Interviewer: How does an antibody grip a surface where charged and polar groups lie among hydrophobic ones? Our target is a helix-turn-helix transcriptional regulator from Cyanobacteriota.

The target sequence: MEMIEKINYENRAKIFTALSDPTRLRLVDLLLSTDEISCSEIAEQLDISLSLSCHHLKVLTEAGLAKNYKKGQTRYYSLDRTILNSTLESLNSLIR

The starting antibody Fv: VH: QVQLQQSGPRLVRPSQTLSLTCAISGDSITSTGNFWSWIRQSPSRGLEWLGRTHFLLFQSNDYAVSVKSRITVNPDTSRNQFTLQLNSVTPEDTALYYCARLPFGRGRGFSAYFDYWGQGTLVTVSS VL: QSALTQPASVSGSPGQSITISCTGTSSDFRSTKYVNWYQQHPDKAPKVLLYENSKRASGVSSRFSGSKSGNTASLTISGLQAEDQADYHCSSILRFHYLVFGGGTKLTVL

Folding the sequences together gives this model.
């Protein structure tokens, strides 16, 4: 089995694992609707603790579904639409 | 152009279910990021957001706390419409009911506003 | 009761300026970034006037301006005209899953 093929299955598994949580699905909905948002803003919008918000964002980021950057002293997150879109498009084209 | 056409009974007896329909033309109910909402208006409470259905990652609903135990908003994708059901009504549910579209997605987010409204349906709850 | 408080009524004479306030409780505004304003004439659905606290919707006169400071948003109408007589509603998406309107303000032009 090629190393590239094993890595691709592991990356895909991380994506689906990251999406298998109700709070993270609501977080993705929020990220779909905003250009950028911080951990603290997400915590406030979803009425969850800051630590839980940052945990969920870390899970999404490690799966490649979110990216982040710093503006001043605040770290902002956004959805990586390319990875999400390619994952969902491949499934959609198979099931119509 | 987007139009929202409401229908449903205008008189409902106490303890029964209020049911209204909002038919959409000029847009699809499954258009990503639109919140398809129900709002009511009375002299004592003004405008009151009741709830919505929407399609983002998944189809989902959100309801105002004040009515959450009694409300259901159902999309009907085959007919391009959505309904309001409000159970166990009392005379305090007497109001002018509106459906409205709020385009939350595509980067608008928390700055979005209701851009299209139905014509309104005055529903009276009385014996 | 509404999470956003507006005065029930305000009045002014033609040519004057008036201001309508929209105040949230501290818990209601801890998360909100934006307030929208709607104008509603009798027997009509509301129509958006301002969004993002201060931006005018298409076709809205520059006589309408808005601001937000702390827990209070304000709508100011300068050069008051008879057709400004209407109800005015503030609104905010306070949480992803929670939207609220103010109680509404009836503006009378004397």
């Amino acid at each position: 089995m090629e190393m590239i093929e094993k890595i691709n299955y592991e990356n895909r598994a991380k994506i689906f694992t990251a999406l298998s949580d109700p709070t993270r699905l609501r977080l993705v909905d929020l990220l779909l609707s905003t250009d950028e948002i911080s951990c603290s803003e997400i915590a406030e919008q979803l009425d969850i603790s800051l630590s839980l918000s940052c945990h969920h964002l870390k899970v999404l980021t490690e799966a490649g579904l979110a990216k982040n950057y710093k503006k001043g002293q605040t770290r902002y997150y956004s959805l990586d639409r390319t990875i999400l879109n390619s994952t969902l498009e491949s499934l959609n084209s198979l099931i119509r | 152009q987007v139009q929202l056409q409401q229908s449903g009974p205008r008189l409902v007896r106490p303890s029964q279910t209020l049911s209204l329909t909002c038919a959409i033309s000029g847009d699809s109910i499954t258009s990503t990021g639109n919140f398809w909402s129900w709002i009511r208006q009375s002299p004592s409470r003004g405008l009151e957001w009741l709830g919505r259905t929407h399609f983002l990652l998944f189809q989902s609903n959100d309801y105002a706390v004040s009515v959450k135990s009694r409300i259901t908003v159902n999309p009907d994708t085959s007919r391009n419409q959505f309904t309001l059901q409000l159970n166990s009504v009392t005379p305090e549910d007497t109001a002018l009911y509106y459906c409205a579209r709020l385009p939350f997605g595509r980067g608008r987010g928390f700055s979005a506003y209701f851009d299209y409204w139905g014509q309104g349906t005055l529903v009276t709850v009385s014996s | 009761q509404s999470a956003l408080t507006q005065p029930a009524s305000v009045s002014g004479s033609p040519g004057q300026s008036i201001t309508i306030s929209c105040t949230g409780t501290s818990s209601d505004f801890r998360s909100t970034k934006y307030v929208n304003w709607y104008q509603q004439h009798p027997d009509k659905a509301p129509k958006v006037l301002l969004y993002e606290n201060s931006k005018r919707a298409s076709g809205v006169s520059s006589r309408f301006s808005g601001s937000k400071s702390g827990n209070t948003a304000s709508l100011t109408i300068s050069g008051l005209q008879a057709e400004d007589q209407a109800d005015y509603h503030c609104s905010s998406i306070l949480r992803f899953h929670y939207l609220v309107f103010g109680g509404g303000t009836k503006l009378t032009v004397l």

Designer: It has to cover the hydrophobic groups while offering partners to any polar ones it buries. Every structure and outcome here is computed, not measured, with changes in binding inferred from how a structure predictor rates each variant's interface. H: and L: mark the binder's heavy and light chains, numbered sequentially, and target residues have no prefix.

Interviewer: The first step is H:G109E, in CDR-H3. What does the glycine touch?

Designer: That is unknown, because the starting design has no reliable placement. The mutant scores below it and is also unplaced, so no contact explains the drop. The start remains our template, the best design so far, on which each step builds.

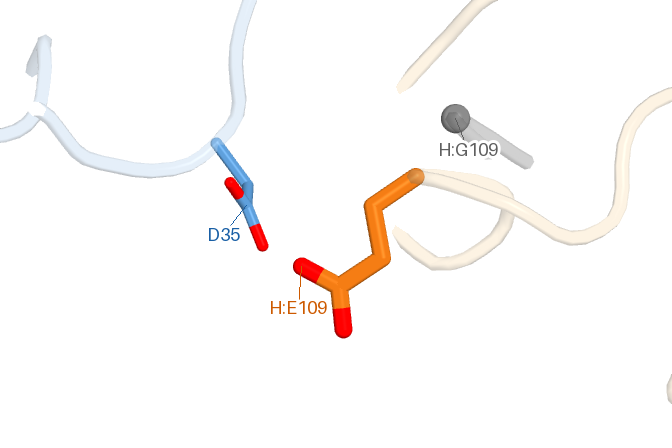
H:G109E near target Asp35, with the old residue gray, the new one orange and the target blue. The close-ups each come from a single predicted structure, whose polar contacts are dashed; the text follows the consensus of the predictions, so the two can differ.

Interviewer: What about L:H97D, in CDR-L3?

Designer: The histidine's contacts are equally uncertain. The modelled interface improves, and this becomes the template. A definite pose appears, with L:Asp97 grazing Arg26, so a negative charge may help orient the loop toward that arginine.

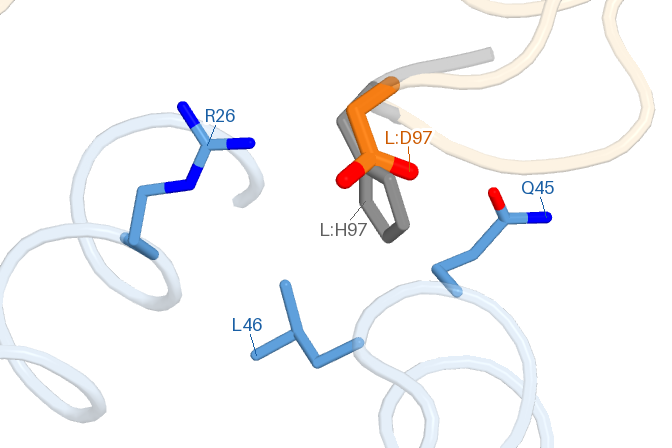
L:H97D with target Arg26, Gln45 and Leu46.

Interviewer: And adding a hydroxyl in CDR-H3, with H:F110Y?

Designer: The phenylalanine rests against Leu30, Thr34 and Gln45. Tyrosine is predicted to diminish binding and is not kept. The pose becomes uncertain, leaving it unclear why this template disfavors the hydroxyl.

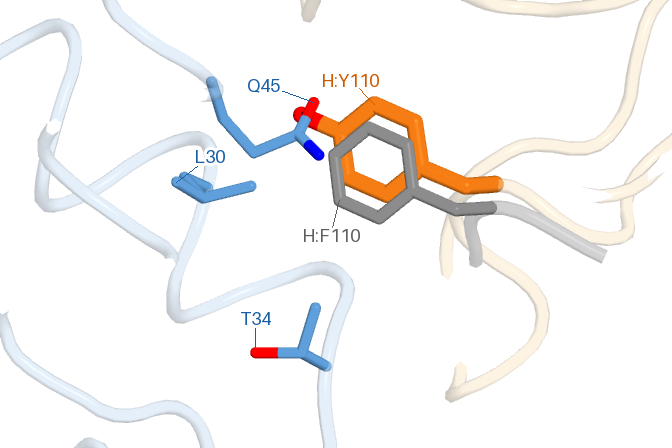
H:F110Y with target Leu30, Thr34 and Gln45.

Interviewer: How does H:G109S fare?

Designer: In this template the glycine just brushes Ser33. The modelled interface improves greatly, and we carry the serine forward. It lies against Ser33, shares a backbone-to-backbone hydrogen bond with it, and makes further hydrogen bonds to Ser33 and Thr34. A small, neutral hydroxyl probably suits this helix end better than bare glycine or a longer, charged glutamate.

Elsewhere, H:Leu56 meets Leu32, H:Arg108 meets Thr34, and the backbones of H:Gly107 and Asp35 pair up. H:Arg52 escapes the like charge of Arg26, though H:Phe110 leaves Leu30 and L:Arg95 leaves Glu44.

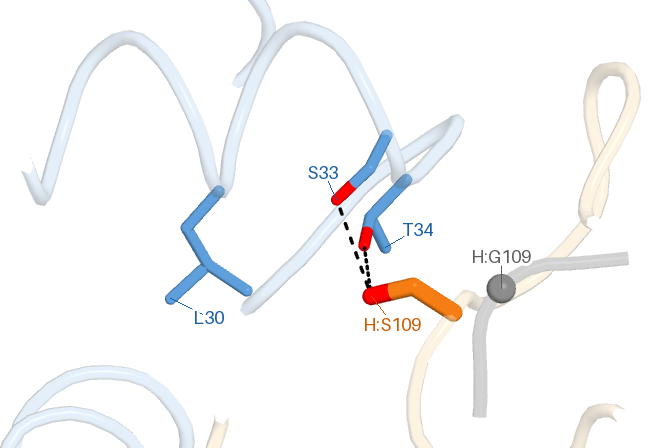
H:G109S with target Leu30, Ser33 and Thr34.

Interviewer: Does moving a side-chain branch matter, as in L:I93L?

Designer: This CDR-L3 isoleucine only skims Gln45. Leucine scores below the template. It skims Gln45 too, but the salt bridge from H:Arg108 to Glu41 disappears, suggesting an indirect effect on the heavy-chain loop.

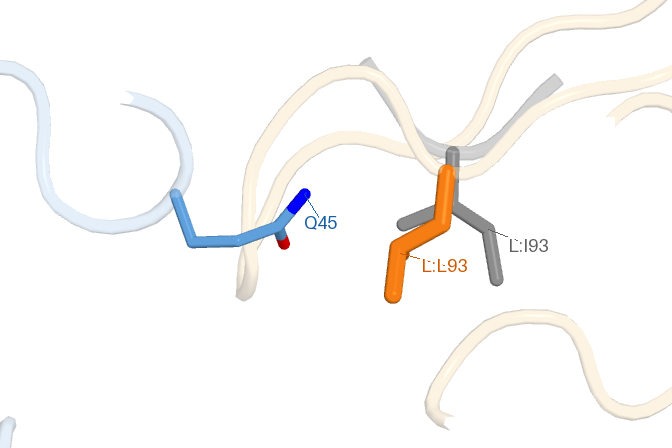
L:I93L with target Gln45.

Interviewer: What happens with H:G105S?

Designer: That CDR-H3 glycine has no lasting contact with the target. The variant scores about level with the template, which stays. Serine finds no partner either, and a new hydrogen bond from the H:Gly107 backbone to Thr34 brings no evident benefit.

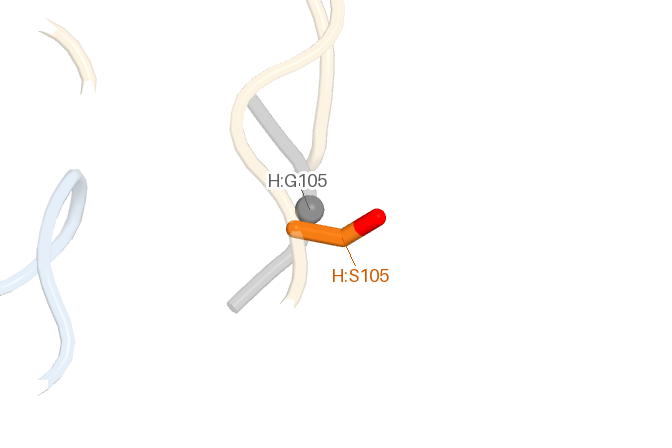
The site of H:G105S.

Interviewer: Suppose H:F104Y, H:R106G, L:N53V and L:F96Y come together?

Designer: In CDR-H3, H:Phe104 leans on Ser33 and H:Arg106 grazes Asp35, while L:Asn53 in CDR-L2 has no steady partner. L:Phe96 in CDR-L3 lies against Asp29, Leu30 and Gln45, and hydrogen-bonds to Gln45 through its backbone. The modelled interface deteriorates sharply, and no dependable pose remains. Burying a hydroxyl at L:96 could be costly, but no single mutation can be blamed.

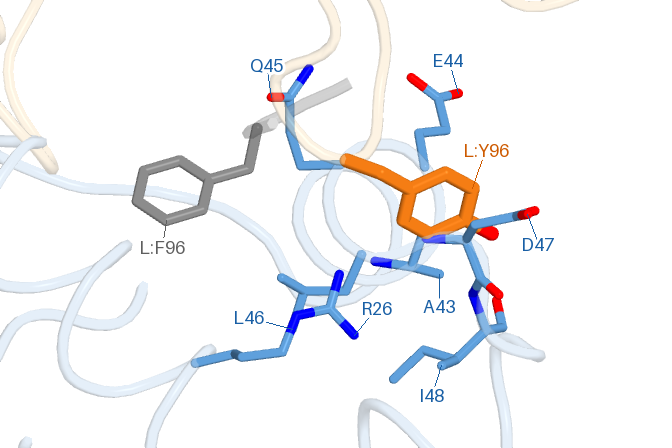
L:F96Y overlaid on the template's pose, with target Arg26 and Ala43 through Ile48.

Interviewer: And H:R106Y, H:S109N and H:F110R with L:D97F?

Designer: H:Arg106 and L:Asp97 lightly touch Asp35 and Arg26, respectively. H:Ser109 bonds to Ser33 and Thr34, and H:Phe110 now covers Ile37, Glu41 and Gln45. This set scores far below the template and cannot be placed reliably. It replaces both residues that helped earlier, a plausible cause, though their effects are not isolated.

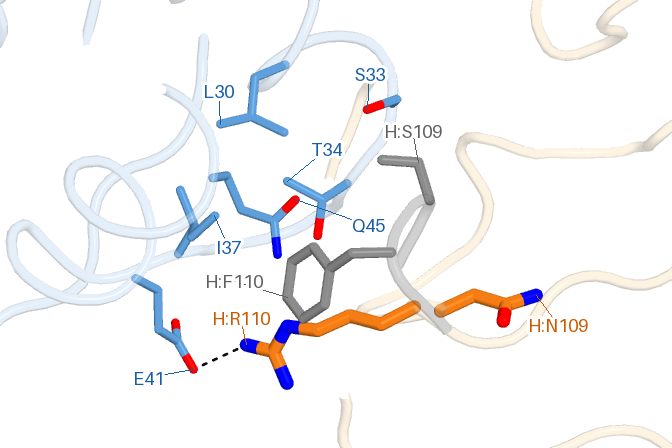
H:F110R and H:S109N with target Ser33, Thr34, Ile37, Glu41 and Gln45.

Interviewer: What of H:F58W, H:F104V, H:S109Y and L:F96M?

Designer: H:Phe58 in CDR-H2 brushes Leu25 and Asp29. H:Phe104 and H:Ser109 meet Ser33, and L:Phe96 sits on Asp29, Leu30 and Gln45. The combination is predicted to diminish binding greatly, and its pose is unresolved. Tyrosine may crowd the serine's spot, or the loss of the rings at H:104 and L:96 may matter.

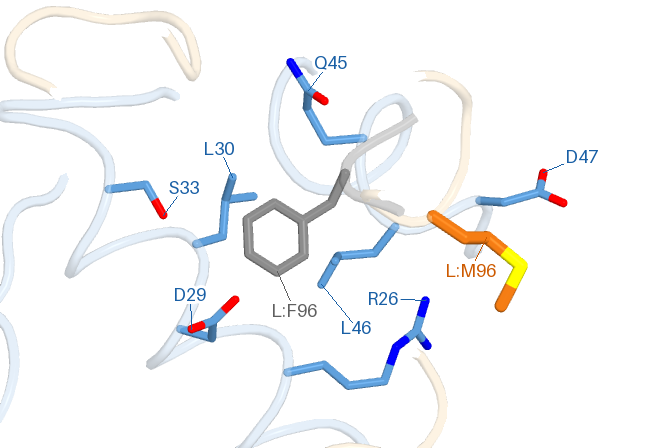
L:F96M with target Arg26, Asp29, Leu30 and Gln45.

Interviewer: How about H:R108Y alone?

Designer: This CDR-H3 arginine lies along Thr34 and forms a salt bridge with Glu41. Tyrosine scores far below it, with no trustworthy pose. A flexible, positive side chain probably suits this acidic neighborhood better than a neutral ring.

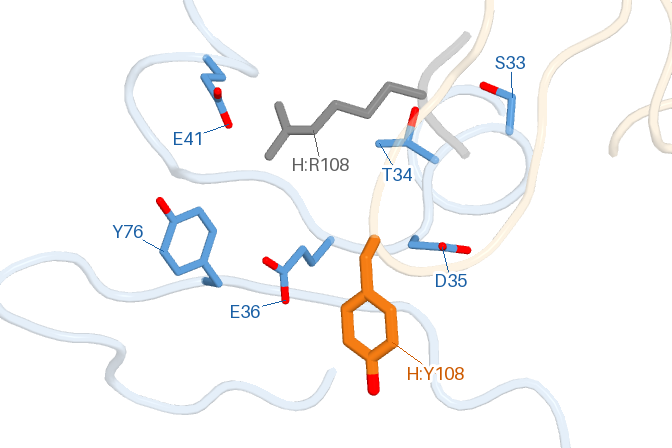
H:R108Y overlaid on the template's pose, with target Thr34, Asp35, Glu36 and Glu41.

Interviewer: Then what does a positive charge do in H:F110K?

Designer: It replaces the ring covering Ile37, Glu41 and Gln45, and the modelled interface deteriorates. Lysine pairs with Glu41, and H:Ser109 gains a bond to the Ser33 backbone. However, H:Arg108 loses both Glu41 and Thr34, and L:Thr32 loses its hydrogen bond to Glu44. Apparently one salt bridge merely replaces another, at the cost of the ring's packing.

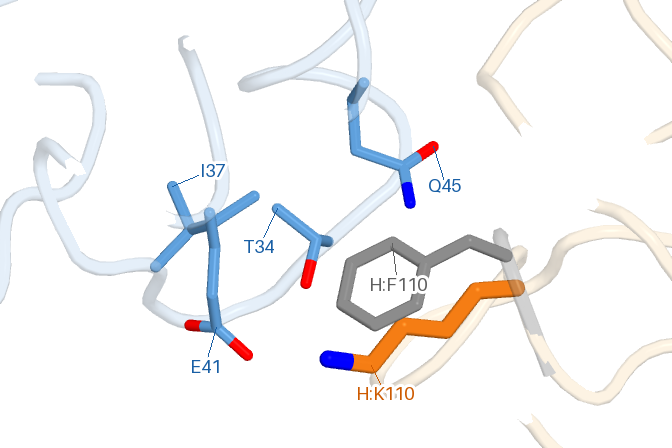
H:F110K with target Thr34, Ile37, Glu41 and Gln45.

Interviewer: Over in CDR-H2, what does H:L57N do?

Designer: The leucine nestles against Val28 and Leu84, with its backbone hydrogen-bonded to Asp29. Asparagine is predicted to diminish binding severely, and the placement becomes uncertain. The side chains are similar in size, so the likely problem is a polar amide facing a hydrophobic patch.

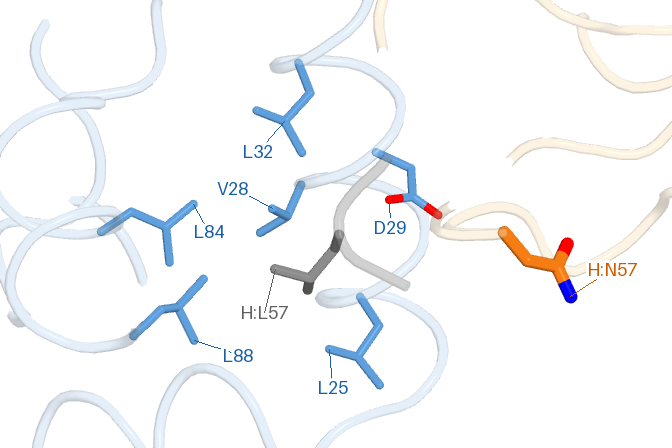
H:L57N overlaid on the template's pose, with target Val28, Asp29, Leu32 and Leu84.

Interviewer: Take H:F104L, H:R106K, H:F110T and L:R30K together. What follows?

Designer: H:Phe104 contacts Ser33, H:Arg106 grazes Asp35, H:Phe110 spans Ile37, Glu41 and Gln45, and L:Arg30 in CDR-L1 rests on Glu44. The variant scores far below the template. The leucine and both lysines preserve the old contacts, and L:Lys30 even adds a salt bridge to Glu44. H:Thr110 reaches only Gln45, making lost packing there the leading suspect, though an unproven one.

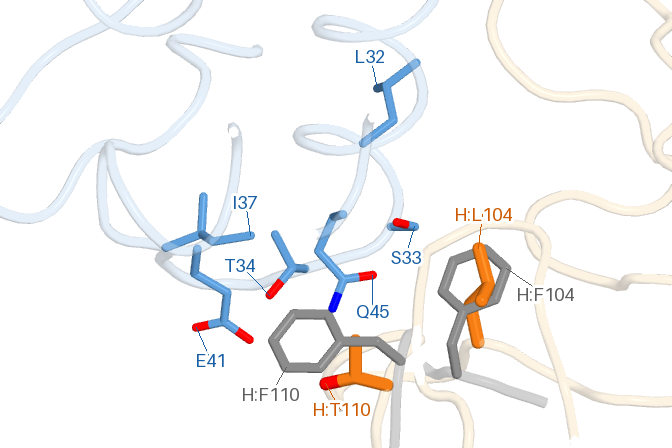
H:F110T and H:F104L with target Ser33, Ile37, Glu41 and Gln45.

Interviewer: And H:S31N, H:S109G, H:F110Y and L:F96Y?

Designer: H:Ser31 in CDR-H1 has no regular partner, H:Ser109 bonds to Ser33 and Thr34, and both phenylalanines press on Gln45 and nearby residues. The modelled interface deteriorates greatly, leaving no clear pose. Undoing the helpful serine probably contributes, and L:Tyr96 may too.

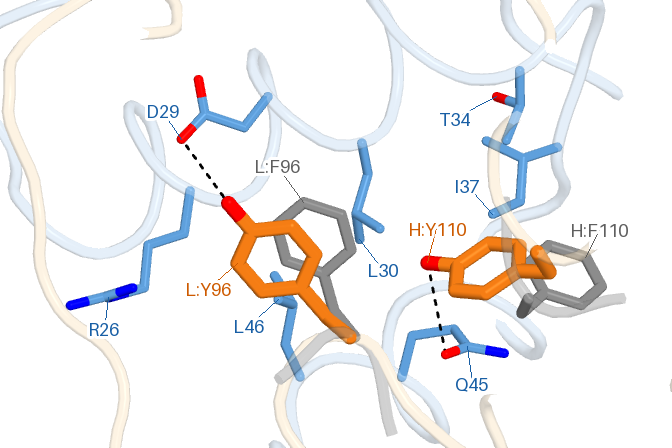
L:F96Y and H:F110Y with target Asp29, Leu30, Ile37 and Gln45.

Interviewer: What about H:F35I, in CDR-H1?

Designer: The phenylalanine only just reaches Ser33. Isoleucine scores below the template. It makes no stable contact, and H:Arg108 comes off Thr34, so the ring may help support CDR-H3.

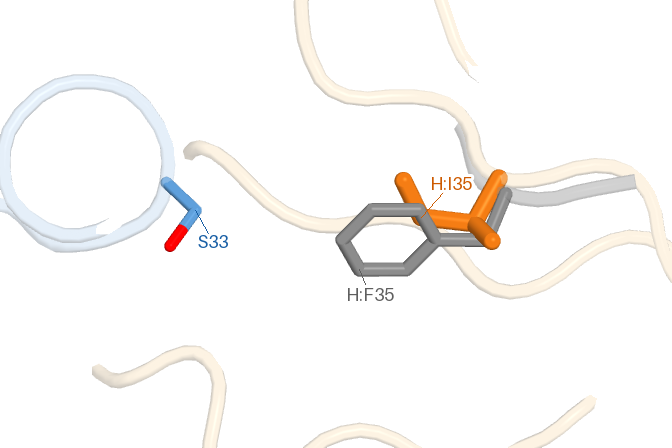
H:F35I with target Ser33.

Interviewer: How do H:S31N, H:F110Y, L:I93T and L:Y98S do as a set?

Designer: H:Phe110 covers Ile37, Glu41 and Gln45, and L:Ile93 skims Gln45. Neither H:Ser31 nor L:Tyr98 in CDR-L3 steadily engages the target. The set is predicted to boost binding and becomes the template. H:Tyr110 lies across Leu30, Thr34, Ile37 and Gln45, the other new residues add no contacts, and H:Arg108 lets go of Thr34 and Glu41.

The tyrosine's broader packing may help, yet this mutation alone scores below an earlier template. Its value seems to depend on context, perhaps on H:Ser109 or the smaller light-chain residues, so the credit belongs to the whole set.

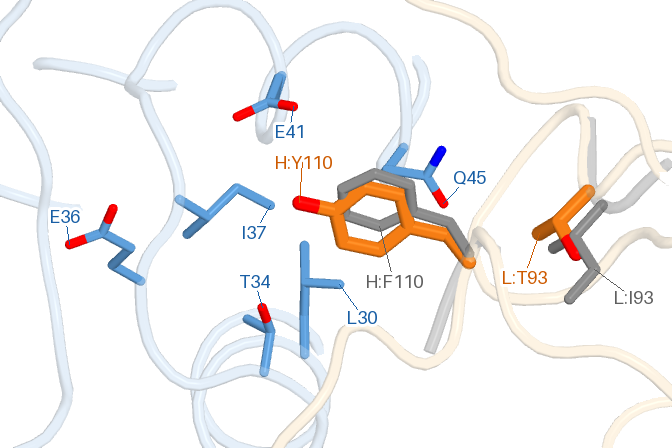
H:F110Y and L:I93T with target Leu30, Thr34, Ile37 and Gln45.

Interviewer: On that template, what does H:R106S do?

Designer: The arginine makes only glancing contact with Asp35. With serine, the modelled interface deteriorates sharply. The new residue has no steady partner, the pose shifts, H:Ser109 no longer rests on Ser33, and framework H:Asp62 loses its salt bridge to Arg26. So light a contact hardly explains this, but longer-range attraction to the acidic loop might.

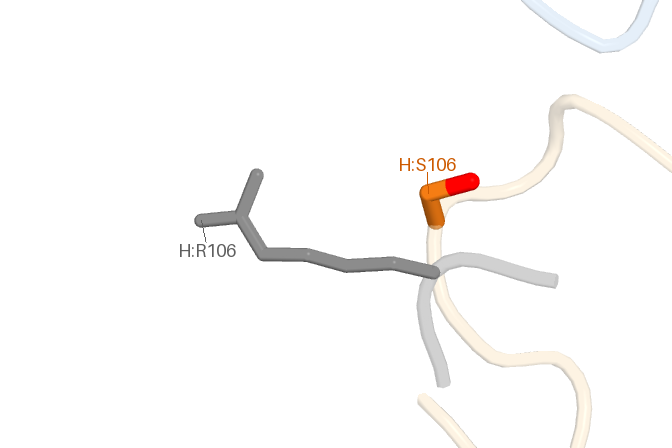
H:R106S, with the template overlaid on the variant's pose.

Interviewer: And L:L94I, in CDR-L3?

Designer: The leucine brushes Glu44 and Gln45. Predicted binding is essentially unchanged, so the template stays. Isoleucine loses those touches, and the bridge from H:Asp62 to Arg26 goes too, suggesting that none of these is essential.

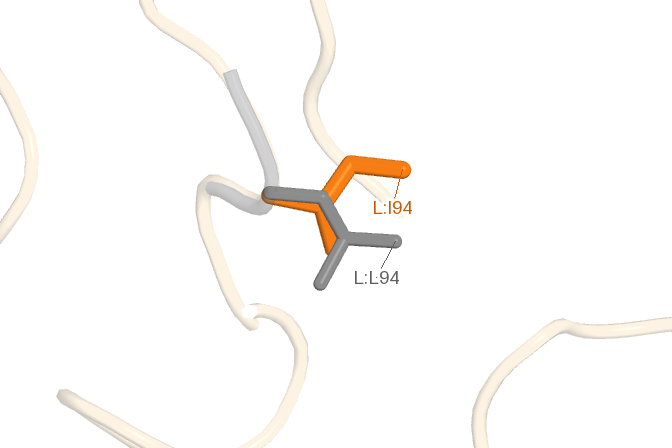
The site of L:L94I.

Interviewer: Which design comes out best overall?

Designer: The one carrying H:S31N, H:G109S, H:F110Y, L:I93T, L:H97D and L:Y98S. It scores far above the start, with moderate confidence in its predicted interface.

Its sequence: VH: QVQLQQSGPRLVRPSQTLSLTCAISGDSITNTGNFWSWIRQSPSRGLEWLGRTHFLLFQSNDYAVSVKSRITVNPDTSRNQFTLQLNSVTPEDTALYYCARLPFGRGRSYSAYFDYWGQGTLVTVSS VL: QSALTQPASVSGSPGQSITISCTGTSSDFRSTKYVNWYQQHPDKAPKVLLYENSKRASGVSSRFSGSKSGNTASLTISGLQAEDQADYHCSSTLRFDSLVFGGGTKLTVL

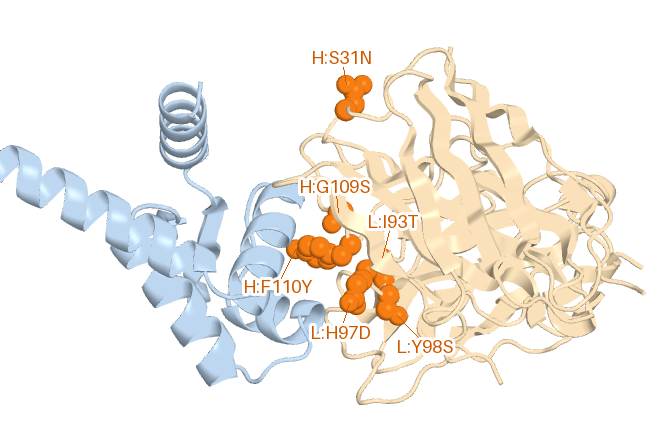
The final complex, with the target pale blue, the binder pale orange and the changed side chains as orange spheres.

Interviewer: So what does this target want from a binder?

Designer: The predictions favor a small hydrogen-bonding residue at H:109 against Ser33, and a hydrophobic one at H:57 against Val28 and Leu84. Aromatic rings at H:110 and L:96 cover Leu30 and Gln45, while H:Leu56 meets Leu32 and H:Phe104 meets Ser33. Of those four positions, only H:110 is varied alone.

Around that core, they favor complementary charge: L:Asp97 pairs with Arg26, L:Arg30 with Glu44, and L:Arg95 with Asp47. They also favor keeping H:Phe35, H:Arg106 and, on the evidence of an earlier template, H:Arg108, although none makes firm contact in the final pose. They disfavor glutamate at H:109, a polar amide at H:57, and trading the ring at H:110 for a positive charge.